# Fitting a minibinder to a glyoxalase-family protein

A phenylalanine sits on one strand of this target, presenting a flat, oily ring amid other hydrophobic groups and a scattering of charges. The target is a glyoxalase/bleomycin resistance protein/dioxygenase from Eubacteriales, and an 86-residue minibinder meets it with its third and fourth helices.

Target sequence: MNLSVFPGVHHVCMKVRDIQKSVDFYVSQLGYTVRLQWDGGAMLKSPDGTHLEFFPVDEEEGYSHVAYICKDVDKAYAELLENGCTSVSAPESLTIPSDPALPVRIAFVRDPAGNKIELFKEL

Starting binder: GESSSEFSSEEALRYLELFLEALENGDYELADYYVDLLVRNSSDRANARRIERFFDWYRYIRARGPDYMRYFRRYARRFRRERRRQ

Predicted starting complex, target first:
Amino acid sequence: MNLSVFPGVHHVCMKVRDIQKSVDFYVSQLGYTVRLQWDGGAMLKSPDGTHLEFFPVDEEEGYSHVAYICKDVDKAYAELLENGCTSVSAPESLTIPSDPALPVRIAFVRDPAGNKIELFKEL
Amino acid sequence: GESSSEFSSEEALRYLELFLEALENGDYELADYYVDLLVRNSSDRANARRIERFFDWYRYIRARGPDYMRYFRRYARRFRRERRRQ
């Protein structure tokens, strides 16, 4: 069975120096609404239902990674490693510390070109 | 019973210091141990929720790789200083 078929993109993550300024800009100018926010990050929802996530950095702002919706993070992770990806972090269940909190299961890999990919399941 | 195994505020500060030390040494297994210990043994419900959110944030940011750890170490020091704010 081919696991390369994913339901779609869950979010794109951007590195920014000022979370709230970025949130304010995308909400006011690009039609996003705030879905999740916590002390240190935010996840916005677009009108078409995907998400944009902001994570803090001190240095270079810009693109971080794409996260894919996964029904089975562990199986997808194992198969991607067999097919040319390298591990960044193994599957782990954790909670995004937003209000409300969001329990998730996630993993990170790099594709053969070195780009970071997140596997993401809301629990 | 099980609730009697809780840390005082002073013990919690000591374990936060040990967590910070482990984090600065790059010993993430030890860092995880101290945060788990703090969550399980917090006697103050508001402080326990704050520690849980700190631990959740630590795990969520760490999963992305080491690039974010400089930011997180500063965040953790601020968290330690502010742990008793109401």
């Amino acid at each position: 069975m081919n696991l390369s078929v994913f339901p779609g993109v869950h979010h794109v993550c951007m590195k920014v120096r000022d979370i709230q300024k970025s949130v304010d800009f995308y909400v006011s100018q690009l039609g996003y609404t705030v879905r999740l926010q916590w002390d240190g990050g935010a996840m916005l929802k677009s009108p078409d239902g995907t998400h944009l996530e902001f994570f803090p950095v001190d240095e270079e702002e810009g693109y971080s990674h794409v996260a894919y919706i996964c029904k089975d993070v562990d199986k997808a992770y194992a198969e991607l490693l067999e097919n040319g990806c390298t591990s960044v972090s193994a599957p782990e269940s954790l909670t995004i510390p937003s209000d409300p909190a969001l329990p998730v299961r996630i993993a990170f890999v790099r594709d053969p070109a070195g780009n970071k990919i997140e596997l993401f399941k809301e629990l | 019973g099980e609730s009697s195994s809780e840390f005082s505020s002073e013990e919690a500060l000591r374990y936060l210091e040990l967590f910070l030390e482990a984090l600065e040494n790059g010993d993430y297994e030890l860092a995880d141990y101290y945060v788990d210990l703090l969550v399980r043994n917090s006697s103050d419900r508001a402080n326990a929720r704050r520690i849980e959110r700190f631990f959740d944030w630590y795990r969520y940011i760490r999963a992305r790789g080491p690039d974010y750890m400089r930011y997180f170490r500063r965040y953790a020091r601020r968290f330690r200083r502010e742990r008793r704010r109401q």

All structures and binding effects here are computed, not measured. Each variant edits the incumbent, the best design so far, and its edits carry forward only if it takes over that role.

## 1. Ser9 and Arg64

With lysine in place of Ser9 and histidine in place of Arg64, predicted affinity rises above the starting design's. Position 9, on helix 1, has no lasting target contact either way. On helix 3, His64 gives up arginine's salt bridge to the target's Glu53 but still rests against Phe55 and Phe108. A compact ring may suit those aromatic neighbors, though the edits are not tested separately. This variant becomes the incumbent.

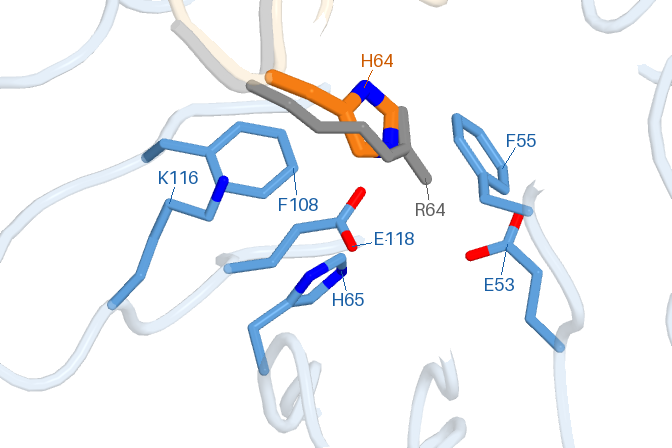
Histidine (orange) in place of Arg64 (gray), with the target's Glu53, Phe55 and Phe108 in blue. Only one of the repeated predictions is pictured each time, with dashes for its possible hydrogen bonds; the text follows the consensus of the predictions, so the two can differ.

## 2. Trp57 and Tyr60

The short version for serine in place of Trp57 and asparagine in place of Tyr60: much worse predicted binding. Both original helix 3 rings lie against the target's Trp38 and Phe55, and the tyrosine also reaches Leu94, Ile96 and Ile106. With small polar replacements, the model cannot place the binder reliably, probably because so much hydrophobic packing is gone.

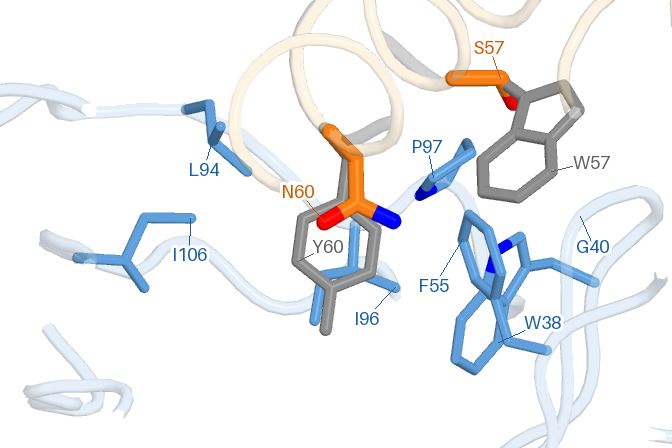
Serine in place of Trp57 and asparagine in place of Tyr60, with the target's Trp38, Phe55 and Ile96.

## 3. Tyr60 and Arg74

The model suggests that leucine in place of Tyr60 and lysine in place of Arg74 leave affinity lower than before. On helix 4, Lys74 preserves the salt bridge to the target's Asp58. Leu60 still touches the target's Phe55 and Ile96 but loses Trp38, Leu94, Ile106 and the hydrogen bond to Glu53. Hydrophobicity alone seems insufficient here.

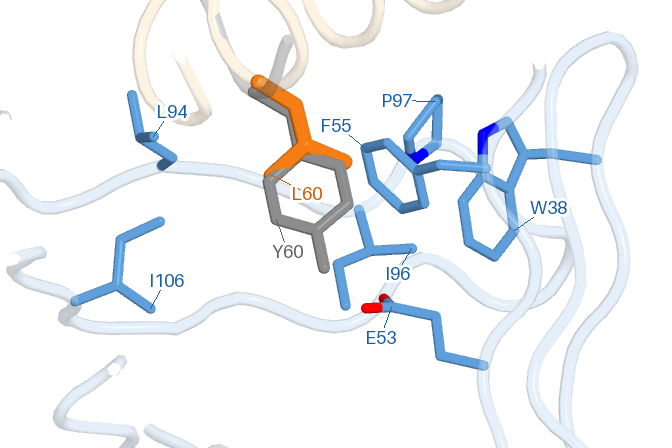
Leucine in place of Tyr60, with the target's Trp38, Glu53 and Phe55.

## 4. His64 and Tyr71

With leucine in place of both His64 and Tyr71, predicted affinity sinks far below the incumbent's. The histidine lies against the target's Phe55 and Phe108, and the helix 4 tyrosine against Pro56. Without them, no dependable binding arrangement emerges. Flat rings may fit better than branched leucines, but either edit could be responsible.

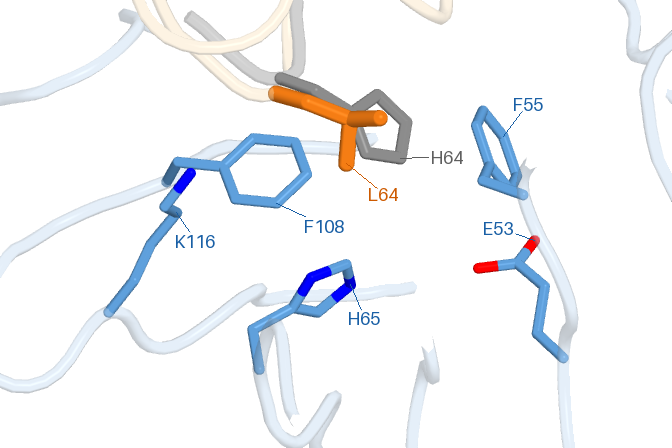
Leucine in place of His64, with the target's Phe55, Phe108 and Lys116.

## 5. Arg59 and Tyr68

For tryptophan in place of both Arg59 and Tyr68, the forecast is essentially unchanged binding. Position 59, on helix 3, only grazes the target's Glu92 and Leu94 with either residue. On helix 4, Trp68 keeps the target's Phe55 and trades a hydrogen bond to Ser64 for packing against Ser64 and Lys15, perhaps an even exchange. The incumbent stays.

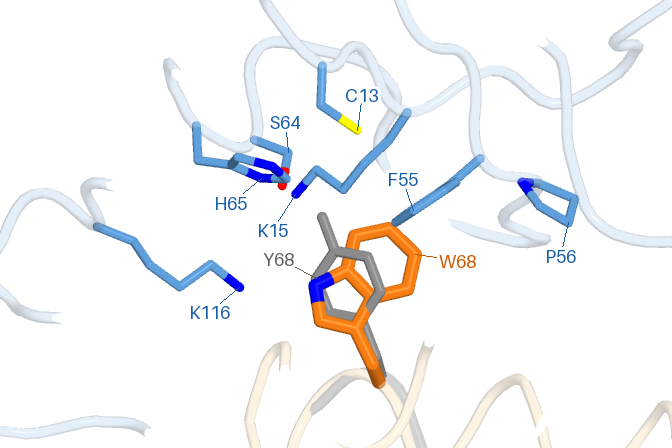
Tryptophan in place of Tyr68, with the target's Lys15, Phe55 and Ser64.

## 6. Arg53 and Asp56

Tyrosine in place of Arg53 and glutamate in place of Asp56 leave modelled affinity lower than before. Both helix 3 positions still touch the target's Pro97, and Glu56 swaps packing against the target's Thr95 for a hydrogen bond to its backbone. Elsewhere, the binder's Tyr60 and His64 lose contact with the target's Phe55 while the binder's Tyr71 gains it, a rearrangement that may explain the drop.

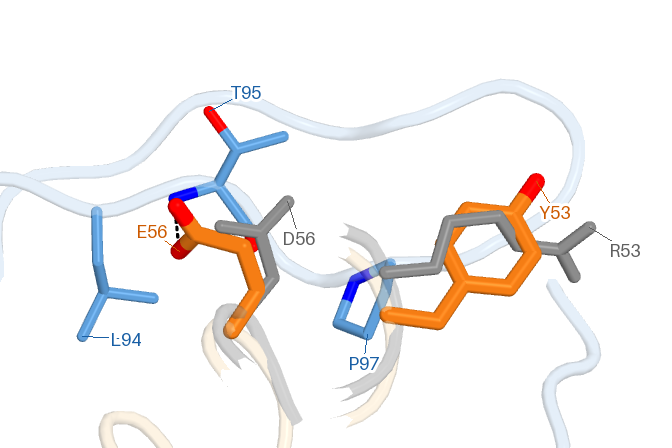
Tyrosine in place of Arg53 and glutamate in place of Asp56, with the target's Thr95 and Pro97.

## 7. Pro66 and Asp67

With glutamate in place of both Pro66 and Asp67, predicted affinity climbs above the incumbent's. Neither original helix 4 residue holds on to the target, nor does Glu66. Glu67, a carbon longer than aspartate, forms salt bridges with the target's Lys15 and Lys116. That reach is the likeliest explanation, although replacing proline could also affect the helix. Both edits carry forward.

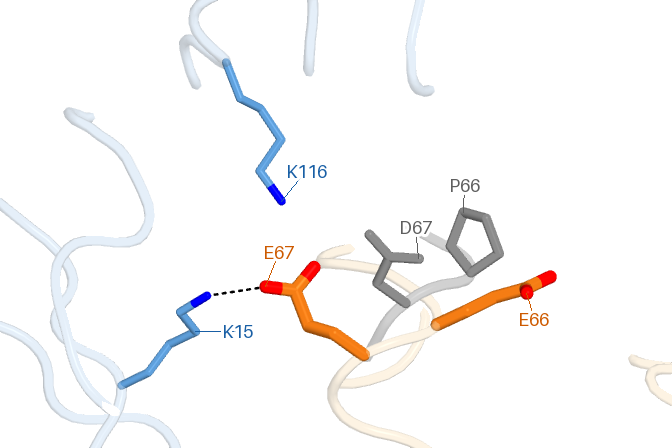
Glutamate in place of Pro66 and Asp67, with the target's Lys15 and Lys116.

## 8. Trp57 and Arg78

The short version for phenylalanine in place of Trp57 and tryptophan in place of Arg78: worse expected binding. Phe57 keeps the target's Trp38 and Gly40 but loses Phe55, Pro56 and Pro97. Lacking tryptophan's ring NH, it also drops the hydrogen bond to the target's backbone at Asp39. On helix 4, Trp78 forfeits a salt bridge to that same aspartate, so both edits plausibly cost something.

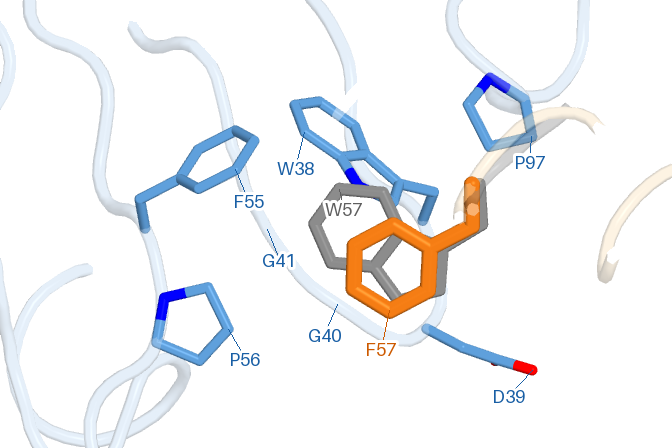
Phenylalanine in place of Trp57, with the target's Trp38, Asp39 and Phe55.

## 9. Ile61 and Tyr68

The model suggests that leucine in place of Ile61 and histidine in place of Tyr68 lower affinity. On helix 3, Leu61 retains the target's Phe55 but loses Pro56. His68 loses the target's Val57 and hydrogen-bonds to the backbone of Pro56 instead of to Ser64. Thinner packing along this strand may be the cause.

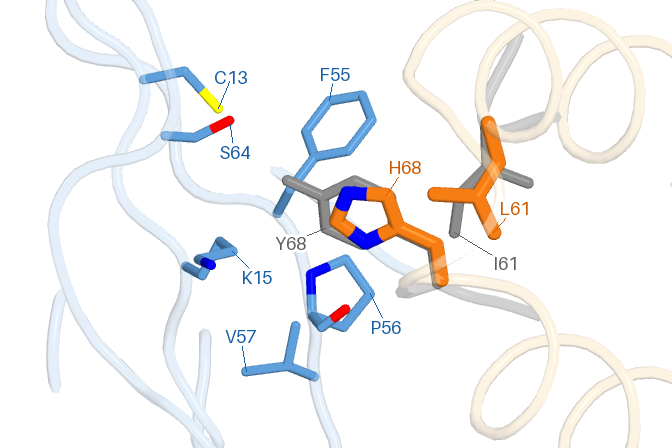
Leucine in place of Ile61 and histidine in place of Tyr68, with the target's Phe55, Pro56 and Val57.

## 10. Ile61 and Arg62

With glutamate in place of Ile61 and lysine in place of Arg62, computed affinity falls far below the incumbent's. Position 62 has no consistent partner either way. Glu61 loses the target's Pro56 and sets a charge against Phe55, while the binder's Trp57 slips off the target's Trp38 and Phe55. Charge in this oily patch is the likely problem.

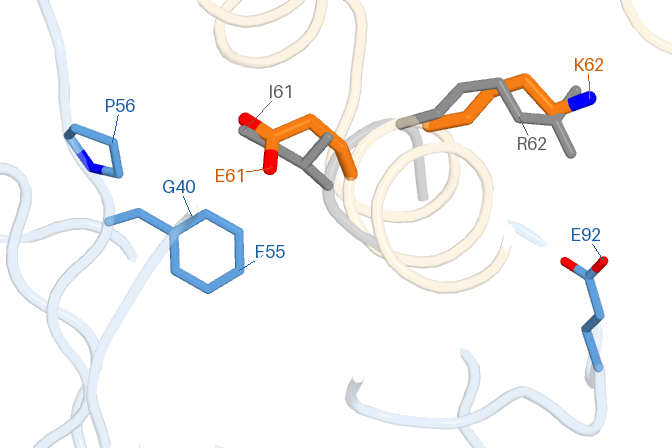
Glutamate in place of Ile61 and lysine in place of Arg62, with the target's Phe55 and Pro56.

## 11. Trp57 and Tyr68

For methionine in place of Trp57 and phenylalanine in place of Tyr68, the prediction is weaker binding. Phe68 preserves tyrosine's packing, shedding just the hydrogen bond to the target's Ser64. Flexible Met57 loses the target's Trp38, Phe55 and Pro56, along with the hydrogen bond to Asp39, making it the stronger suspect.

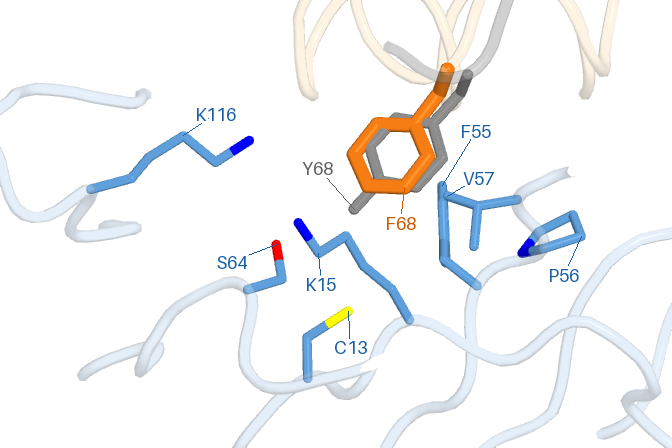
Phenylalanine in place of Tyr68, with the target's Lys15, Phe55 and Ser64.

## 12. Ile61 and Glu67

Alanine in place of Ile61 and threonine in place of Glu67 leave modelled affinity lower than before. Little Ala61 no longer reaches the target's Phe55 and Pro56, and neutral Thr67 cannot form the salt bridges. The binder's Trp57 again leaves the target's Trp38 and Phe55, hinting that isoleucine helps seat it. New hydrogen bonds from the binder's Tyr68 apparently do not compensate.

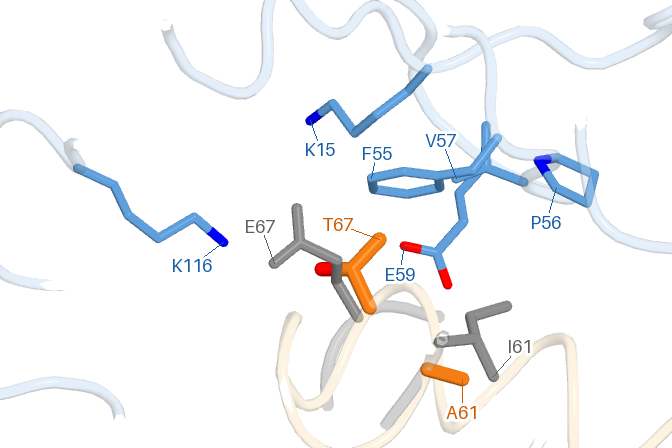
Alanine in place of Ile61 and threonine in place of Glu67, with the target's Lys15, Phe55 and Lys116.

## 13. Arg53 and Asp56

With lysine in place of Arg53 and proline in place of Asp56, predicted affinity stays about level with the incumbent's. Where arginine only brushes the target's Pro97, lysine hydrogen-bonds to the backbone of Pro97 and Ser98 and pairs with Asp99. The new proline loosens contact with the target's Thr95 and may strain helix 3, possibly cancelling those gains. Neither edit is kept.

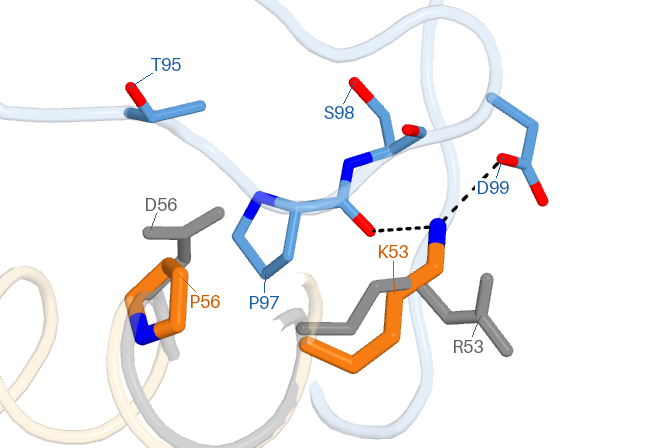
Lysine in place of Arg53 and proline in place of Asp56, with the target's Thr95, Pro97 and Asp99.

## 14. His64 and Glu67

The short version for serine in place of His64 and threonine in place of Glu67: far worse predicted binding. Ser64 keeps the target's Phe108 but loses Phe55, and Thr67 gives up the salt bridges to the target's Lys15 and Lys116. The binder's Tyr60 also shifts off the target's Trp38. Lost packing and lost charge pairing may compound each other.

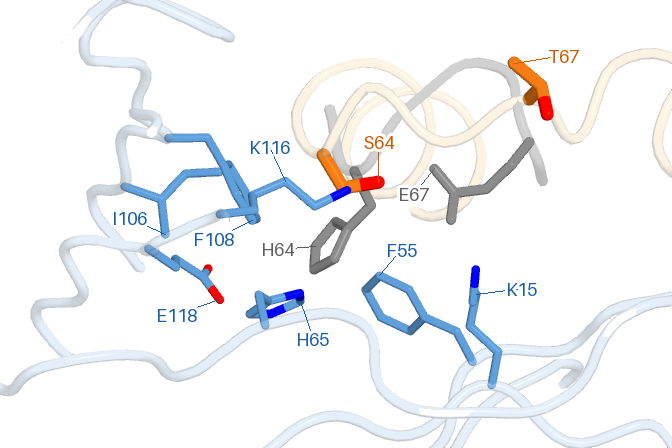
Serine in place of His64 and threonine in place of Glu67, with the target's Lys15, Phe55 and Phe108.

## 15. Tyr60 and Tyr68

The model suggests that tryptophan in place of both Tyr60 and Tyr68 leaves affinity much lower. Trp60 adds the target's Leu94 and Pro97 but loses the hydrogen bond to Glu53. Trp68 loses the target's Val57, and neighboring Glu67 loses its bridge to the target's Lys15. Since variant 5 tolerates Trp68, suspicion leans toward position 60, though that earlier design lacks Glu67.

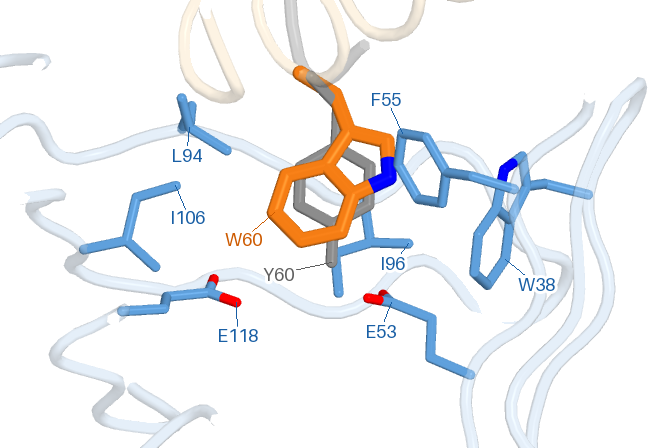
Tryptophan in place of Tyr60, with the target's Glu53, Phe55 and Leu94.

## 16. Leu20 and Tyr68

With isoleucine in place of Leu20 and phenylalanine in place of Tyr68, predicted affinity rises above the incumbent's. Position 20, on helix 1, stays out of the interface. Phe68 keeps the target's Lys15, Phe55 and Val57 without the hydrogen bond to Ser64. The contacts do not explain the gain, but the result points further toward Met57 as the trouble in variant 11. Both edits carry forward.

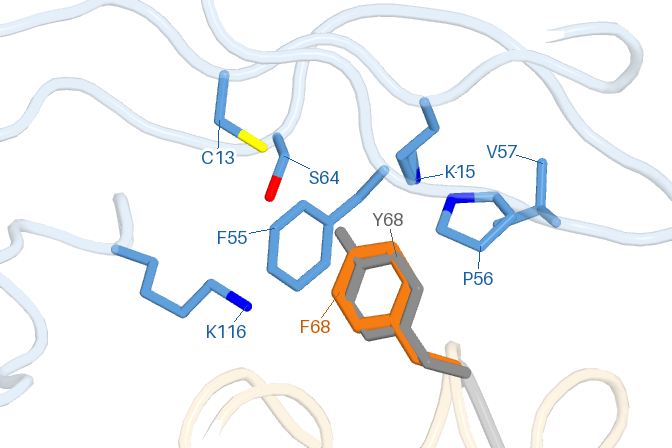
Phenylalanine in place of Tyr68, with the target's Phe55, Val57 and Ser64.

## 17. Asp56 and Arg84

For asparagine in place of Asp56 and glutamate in place of Arg84, the forecast is little or no change in binding. Asn56 keeps the target's Thr95 but lets go of Pro97, while position 84, on helix 4, has no regular partner either way. The aspartate's charge seems dispensable. The incumbent stays.

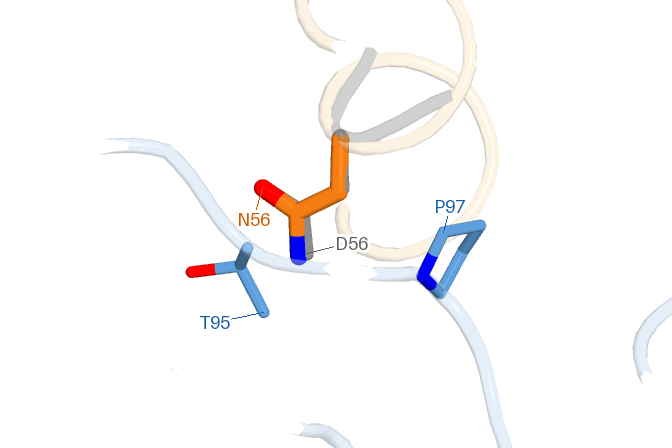
Asparagine in place of Asp56, with the target's Thr95 and Pro97.

## What this target wants

The best design is variant 16, with a confidently modelled interface and far better predicted binding than the start. It carries the new residues Lys9, Ile20, His64, Glu66, Glu67 and Phe68.

Final binder: GESSSEFSKEEALRYLELFIEALENGDYELADYYVDLLVRNSSDRANARRIERFFDWYRYIRAHGEEFMRYFRRYARRFRRERRRQ

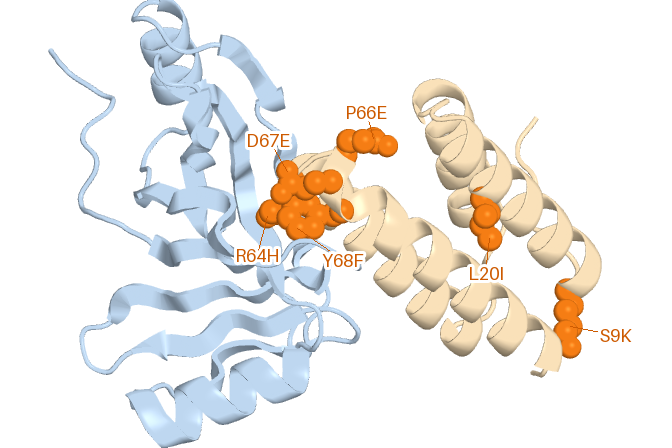
The final complex, with the target pale blue, the binder pale orange and the changed side chains as orange spheres.

The predictions favor a binder that surrounds the target's Phe55 using positions 57, 60, 61, 64 and 68, though paired edits make each preference an inference. On helix 3, they favor tryptophan at 57 and tyrosine at 60, each combining broad packing with a hydrogen bond, plus hydrophobic isoleucine at 61 and a compact histidine ring at 64. On helix 4, they favor an aromatic ring at 68, where no hydroxyl seems needed, and glutamate at 67 to reach the target's Lys15. Farther along, the best design keeps Tyr71 against the target's Pro56 and positive charges opposite Asp58.

The predictions disfavor shrinking the central rings, enlarging Tyr60, putting a charge or a tiny side chain at 61, and neutralizing Glu67. Extra contacts at the rim appear to matter less than a close fit around the target's phenylalanine.